The target was a structural protein with the sequence: MYAPQTLLIQKKNRTPDGIGGFKFDFEDFTTVKGYIDLASGTDQAVNQNAFIKESTHYAIIPQYVSGITEDMELVDEQGNTYSITYVDDPMGIHHHLEIYLTFKKE

The starting binder was a nanobody (VHH) with the sequence: EVQLVESGGGLVQPGRSLTLSCAASGFTVSDGIMGWYRQAPGKQRELVAAIADDRTRYADSVKGRFTISRDNAKNSIYLQMNSLRPEDTALYYCAARRYGPPFRIYWGQGTQVTVSS

The two are predicted to dock like this:
Amino acid sequence: MYAPQTLLIQKKNRTPDGIGGFKFDFEDFTTVKGYIDLASGTDQAVNQNAFIKESTHYAIIPQYVSGITEDMELVDEQGNTYSITYVDDPMGIHHHLEIYLTFKKE
Amino acid sequence: EVQLVESGGGLVQPGRSLTLSCAASGFTVSDGIMGWYRQAPGKQRELVAAIADDRTRYADSVKGRFTISRDNAKNSIYLQMNSLRPEDTALYYCAARRYGPPFRIYWGQGTQVTVSS
């Protein structure tokens, strides 16, 4: 198991642009230590969760962090950006998080 | 192959106790998250209790009455159910999953608990 990396969680903010529309910015929500890997190594044949099946990557956050939602994005140490497709707190035990990701084209 | 075998269910009067057991094979109970779910007729399956490492979680409806425990030597988990109520009547399932991939929950076949006078 390799060392965890620092992962930045960002949320998308909307602010009025003054002409009847909105502009969108990303704001830091939190930073966590975690691991990212390709979802292709998972047993997708037995998964019934559609979000897991459509994800390209997953992240393991070895501690529980509240407030991360599927409308947020994750940025890894290399600057790669991922859309969060599903946030799982297995059995609701608050032991760790399993976050499912789709890689974003830059 | 992962197998989870529940036992200990039965018919009991309100206010009495039961202990459910779940023996695991093909899965080491200390290597993941284990728990008990229950399903009453016509209702969705709901989490009752879970255990991982030294952490436990209980549904609000059972806190203070039910206790989950783990015996690594017997590769088993238990649910001690005290002060049973008619609303605890359900089919109780043992559940297990590993940390991370394959992101799969393994289920037992269930053991019936009926609380009735």

The site comprised a target loop from P90 to H96, neighbouring strands bearing Y58, I60, Y100 and the acidic D88 and E98, and a partly helical stretch from T42 to I52. The nanobody's CDR1, CDR2 and framework met the loop, while CDR3 reached across the strands. Residues are numbered sequentially along each chain, not by an antibody scheme. All structures and binding outcomes here came from prediction, and none was measured.

The first mutant, R57K in the binder's CDR2, was predicted to be about level with the starting design. Like arginine, lysine hydrogen-bonded to the backbone of target G92 and lay against G92 and I93, so either long, basic side chain apparently served. The starting design was retained.

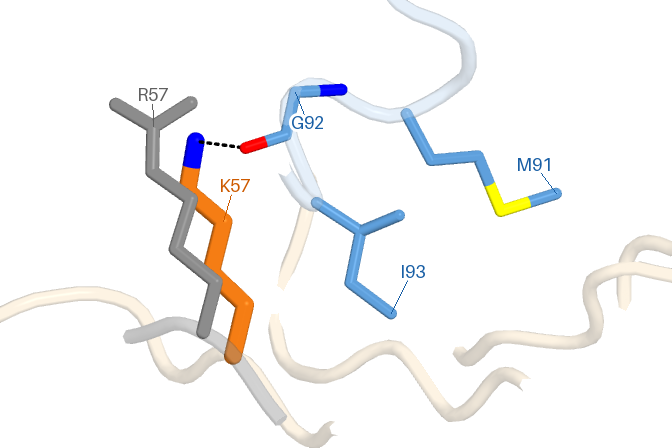
Binder mutation R57K beside target M91, G92 and I93, with the old side chain in gray, the new one in orange and target residues in blue. Each close-up shows one of several predicted models, with close polar atoms joined by dashes; the discussion ignores those that don't recur across predictions.

Modelling estimated that I105T, in CDR3, boosted binding. Neither isoleucine nor the smaller, more polar threonine made lasting contact with the target, so the contacts at this position did not explain the gain. This mutant became the best design so far.

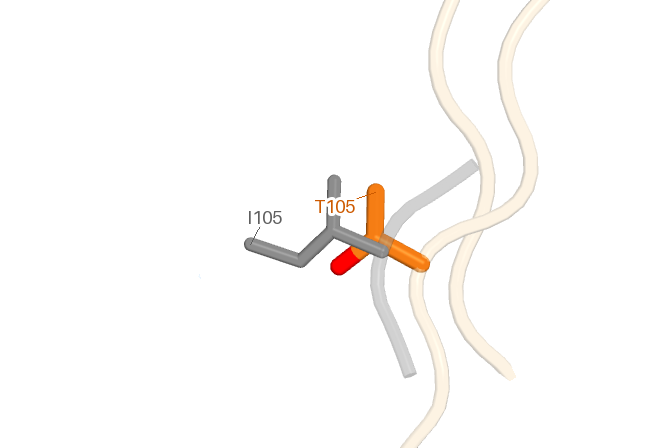
Binder mutation I105T, with no target residue near enough to be drawn.

R55D+G100Y was predicted to weaken binding and was discarded. Binder R55 had stretched along target I93, H94 and H95, whereas the short aspartate reached only I93. Tyrosine at binder position 100 lost glycine's backbone hydrogen bond to target E98 and found no stable partner. Binder P102 also lost its backbone hydrogen bond with target D43, and binder F103 its contact with target T42.

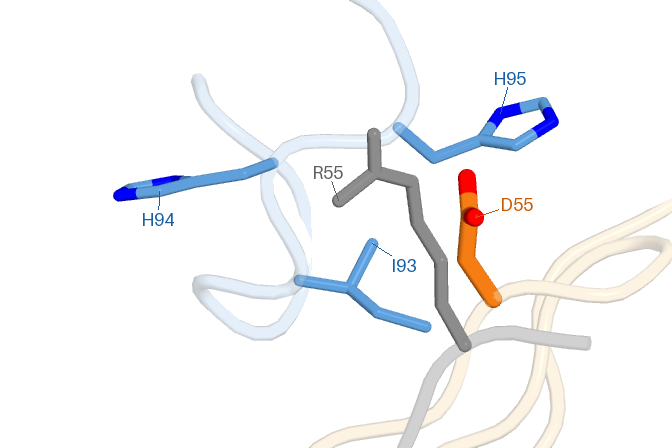
Binder mutation R55D beside target I93, H94 and H95.

R97K+G100F gave essentially no predicted change from the best design so far and was not kept. Lysine preserved the salt bridges to target D88 and E98 but left P90. Phenylalanine exchanged the backbone hydrogen bond to target E98 for packing against I60, while other CDR3 contacts with target T42 and D43 were lost. The new hydrophobic contact may have offset these losses.

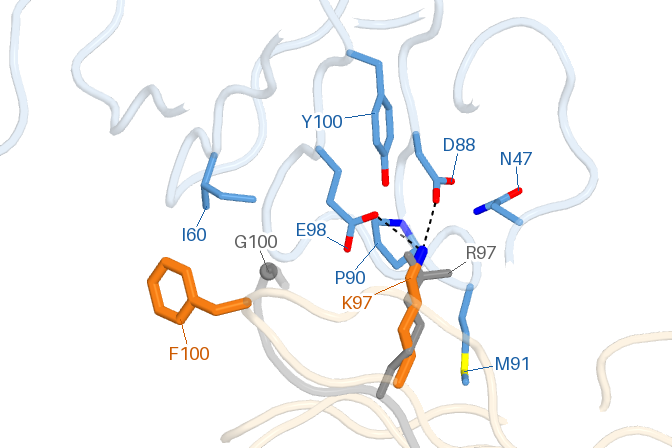
Binder mutations R97K+G100F among target residues including I60, D88, P90 and E98.

By the model's estimate, D53Q did not appreciably change binding. The aspartate in CDR2 had hydrogen-bonded to target H95, and glutamine made no persistent contact, suggesting that this bond contributed little overall. Aspartate stayed.

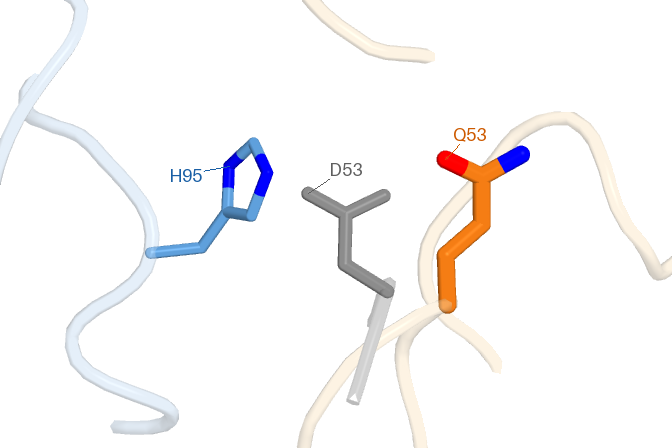
Binder mutation D53Q beside target H95.

P101M+P102N weakened predicted binding. Binder P101 had rested on target Y58, and binder P102 against target D43, with a hydrogen bond between their backbones. The mutant could not be placed reliably, leaving its contacts unknown. Proline restricts backbone motion, so replacing the pair may have loosened CDR3. Both prolines were retained.

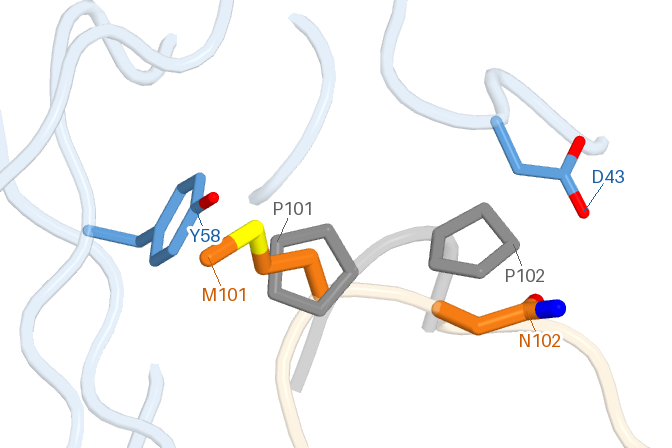
Binder mutations P101M+P102N beside target D43 and Y58.

I33V+R97F was a computed regression from the best design so far and was dropped. Binder I33 had packed against target P90, M91 and I93, and binder R97 had paired with target D88 and E98. No dependable pose emerged. Phenylalanine cannot form salt bridges, which offered a plausible cause, although the two mutations were not tested separately.

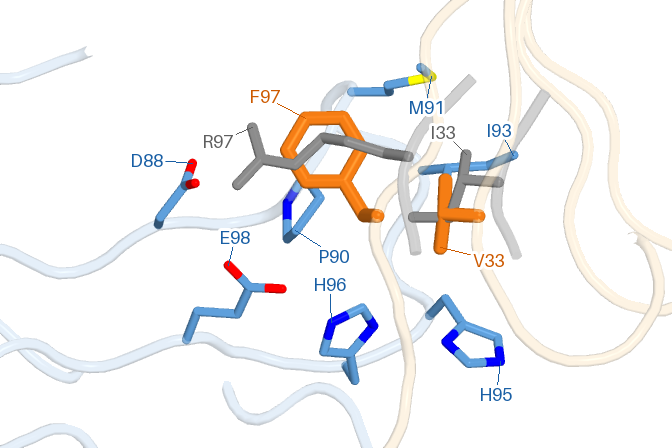
Binder mutations I33V+R97F among target residues including D88, P90, M91, I93 and E98.

The model estimated that R55D+R97K diminished binding, and neither mutation was kept. Aspartate only grazed target I93 and H95. Lysine held on to target P90 and E98 but lost the salt bridge to D88, and CDR3 contacts with target T42 and D43 again fell away. Both mutants containing R55D had fared worse, suggesting that a short acid suited this part of the loop poorly.

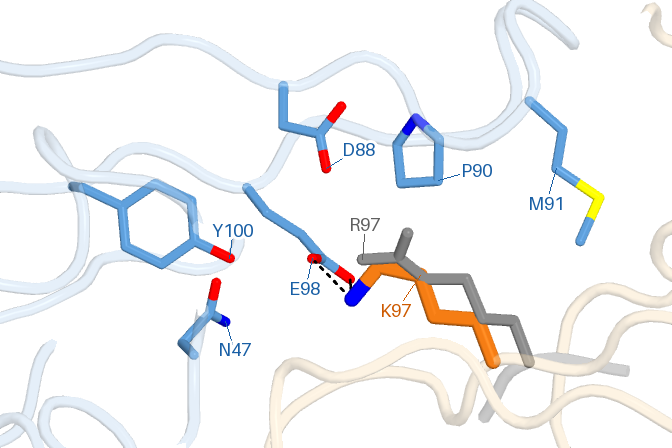
Binder mutation R97K among target residues including D88, P90 and E98.

I51F+R104N was expected to weaken binding and was set aside. Binder I51 had merely brushed target I93, whereas binder R104 had lain against target D43 and V46, forming a salt bridge with D43. The mutant's placement was uncertain, so lost CDR3 packing could not be distinguished from a disturbance of CDR2 by the bulkier phenylalanine.

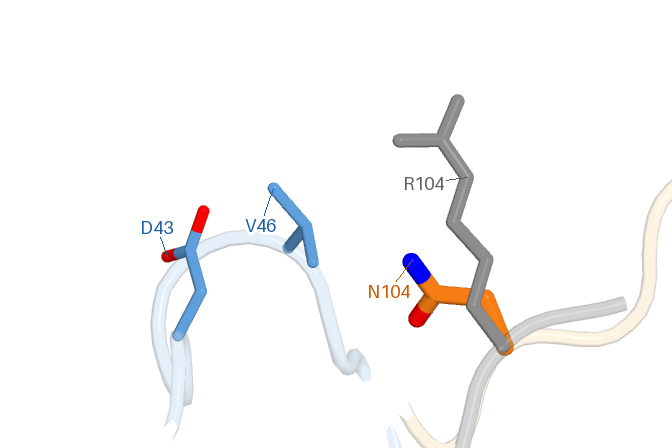
Binder mutation R104N beside target D43 and V46.

R57K+R104I was a predicted improvement on the best design so far, and both mutations joined I105T. Lysine kept the hydrogen bond to the backbone of target G92, though not one to M91. Isoleucine gave up the salt bridge to target D43 but stayed against the hydrophobic V46. Binder R97 gained contact with target M91, while the P102 backbone bond to target D43 and the F103 contact with target T42 disappeared. Because R57K alone had been neutral in the starting design, R104I was the likelier contributor.

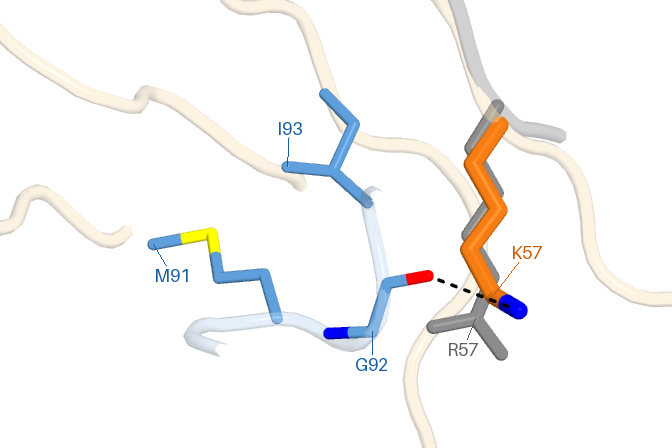
Binder mutation R57K beside target M91, G92 and I93.

Modelling indicated that R55G+P102D greatly diminished binding, and the mutant was rejected. Binder R55 had covered target I93, H94 and H95 and hydrogen-bonded to the H94 backbone, while binder P102 had only skimmed target D43 and N47. The new complex was too uncertain to interpret, but glycine removed a packing side chain, and aspartate may have brought an unfavourable charge near target D43.

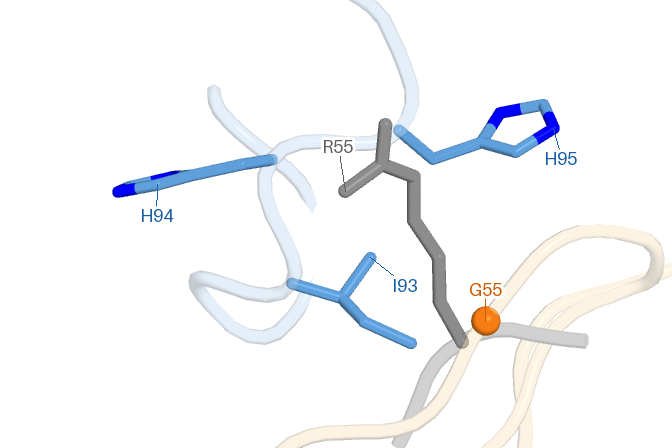
Binder mutation R55G beside target I93, H94 and H95.

P102Y weakened modelled binding and was not adopted. Tyrosine made only glancing contact with target A45. Binder F103 gained a backbone hydrogen bond to target N49, but binder G100 lost its own to target E98, and binder R97 left target M91. Since the proline had made little contact itself, its value here probably lay in shaping CDR3.

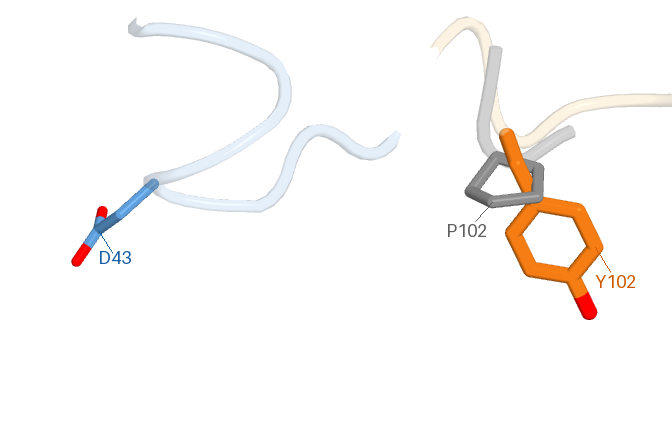
Binder mutation P102Y beside target D43.

I33V+R55L was computed to improve on the best design so far, and both mutations were carried forward. Valine remained against target M91 and I93, though it did not reach P90 in this model. Leucine lost arginine's contacts with target H94 but still covered I93 and H95. Set beside the aspartate and glycine mutants, this suggested that nonpolar bulk at position 55 mattered more than positive charge, although neither mutation could be credited alone.

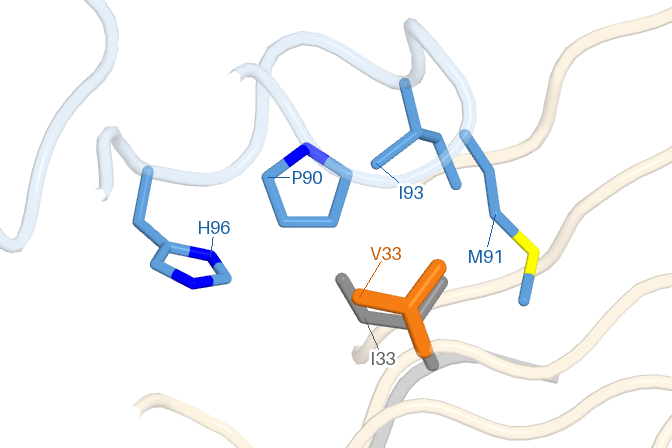
Binder mutation I33V beside target P90, M91, I93 and H96.

The model estimated that G32A+Y99F+F103G boosted binding, making this the best design so far. Binder position 32 remained without a regular partner, and binder F99 lay against target H95 and H96 as tyrosine had. The binder's F103 ring had covered target I52, Y58, I60, E98 and Y100. With it gone, binder P102 settled onto much of that surface, and the G103 backbone hydrogen-bonded to target N49 and Y100. This rearrangement may have outweighed the loss of binder G100's bond to target E98 and binder P101's contact with target Y58, but no mutation was tested alone.

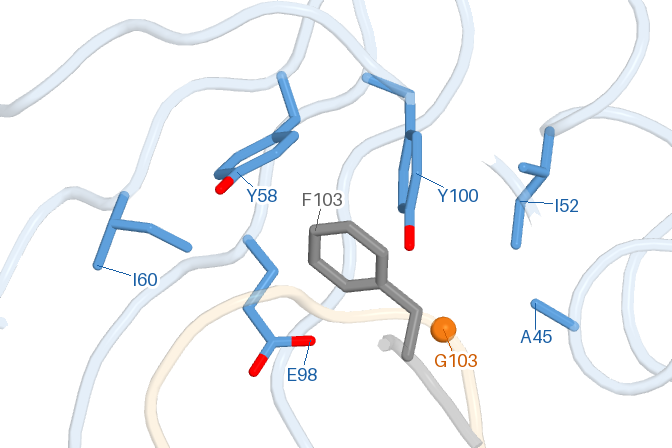
Binder mutation F103G among target A45, I52, Y58, I60, E98 and Y100.

F99L+T105V was predicted to weaken binding sharply and was discarded. Leucine touched target H96 but no longer H95, perhaps because spanning the histidines required an aromatic ring. Valine lost the backbone hydrogen bond that binder T105 by now made to target Q48. Binder A50, G103 and I104 also lost contacts with target I93, N49 and Q44, respectively, suggesting a wider shift.

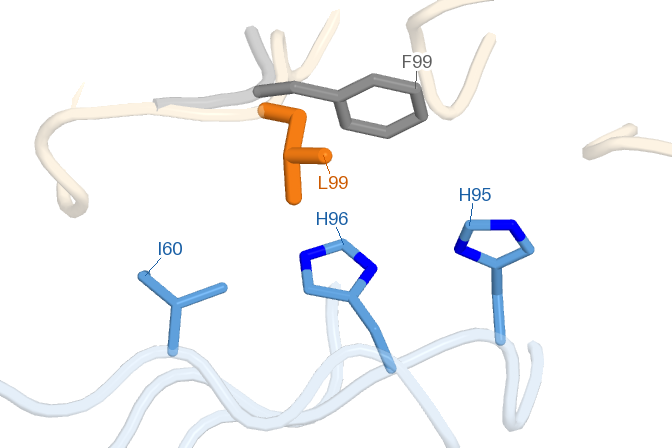
Binder mutation F99L beside target I60, H95 and H96.

P102M+G103W was a large predicted regression from the best design so far. Methionine gave up proline's seat on the strands and only grazed target A45 and Y100. Tryptophan packed against target I52, Y86, D88, E98 and Y100, and binder P101 returned to target Y58, but glycine's backbone hydrogen bonds were gone. Broad aromatic contact apparently could not replace the fit of the proline and glycine pair.

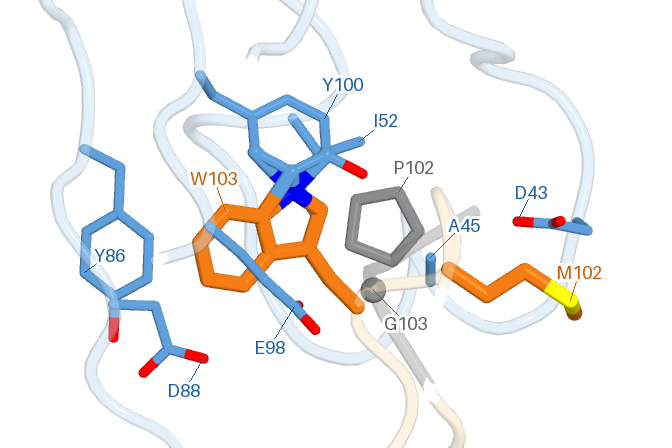
Binder mutations P102M+G103W among target residues including A45, I52, Y86, D88, E98 and Y100.

The best design overall carried G32A+I33V+R55L+R57K+Y99F+F103G+R104I+I105T. Its interface was modelled with confidence, and it was predicted to bind far better than the starting nanobody. Its sequence was: EVQLVESGGGLVQPGRSLTLSCAASGFTVSDAVMGWYRQAPGKQRELVAAIADDLTKYADSVKGRFTISRDNAKNSIYLQMNSLRPEDTALYYCAARRFGPPGITYWGQGTQVTVSS

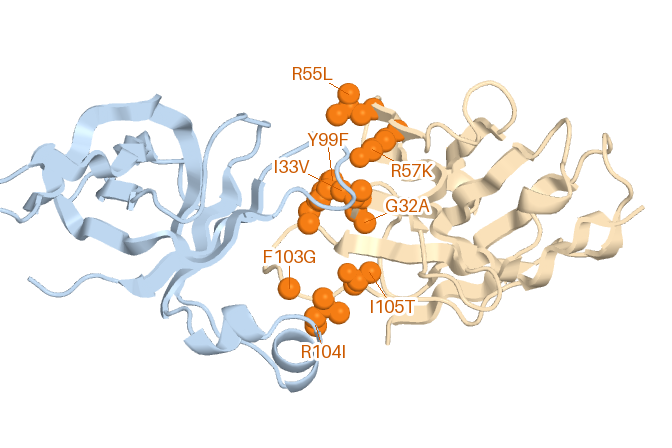
The final complex, with the target in pale blue, the binder in pale orange and side chains that differ from the start as orange spheres.

Taken together, the predictions favoured a nonpolar surface around target M91 and I93, supplied by binder V33, Y37, L47, A50, A52 and L55. Beside it, they favoured a long basic residue at binder position 57 to reach the target G92 backbone, a positive charge at 97 facing target D88 and E98, and an aromatic ring at 99 against target H95 and H96. Further along CDR3, the preferred arrangement placed proline at 102 on the target strands, glycine at 103 for backbone bonds to target N49 and Y100, isoleucine at 104 against target Q44 and A45, and threonine at 105 beside target Q48. Mostly on the evidence of combined mutations, the predictions argued against aspartate or glycine at binder position 55, losing the charge at 97 or the ring at 99, replacing the proline at 102, and restoring bulk at 103 once that proline had occupied the strands.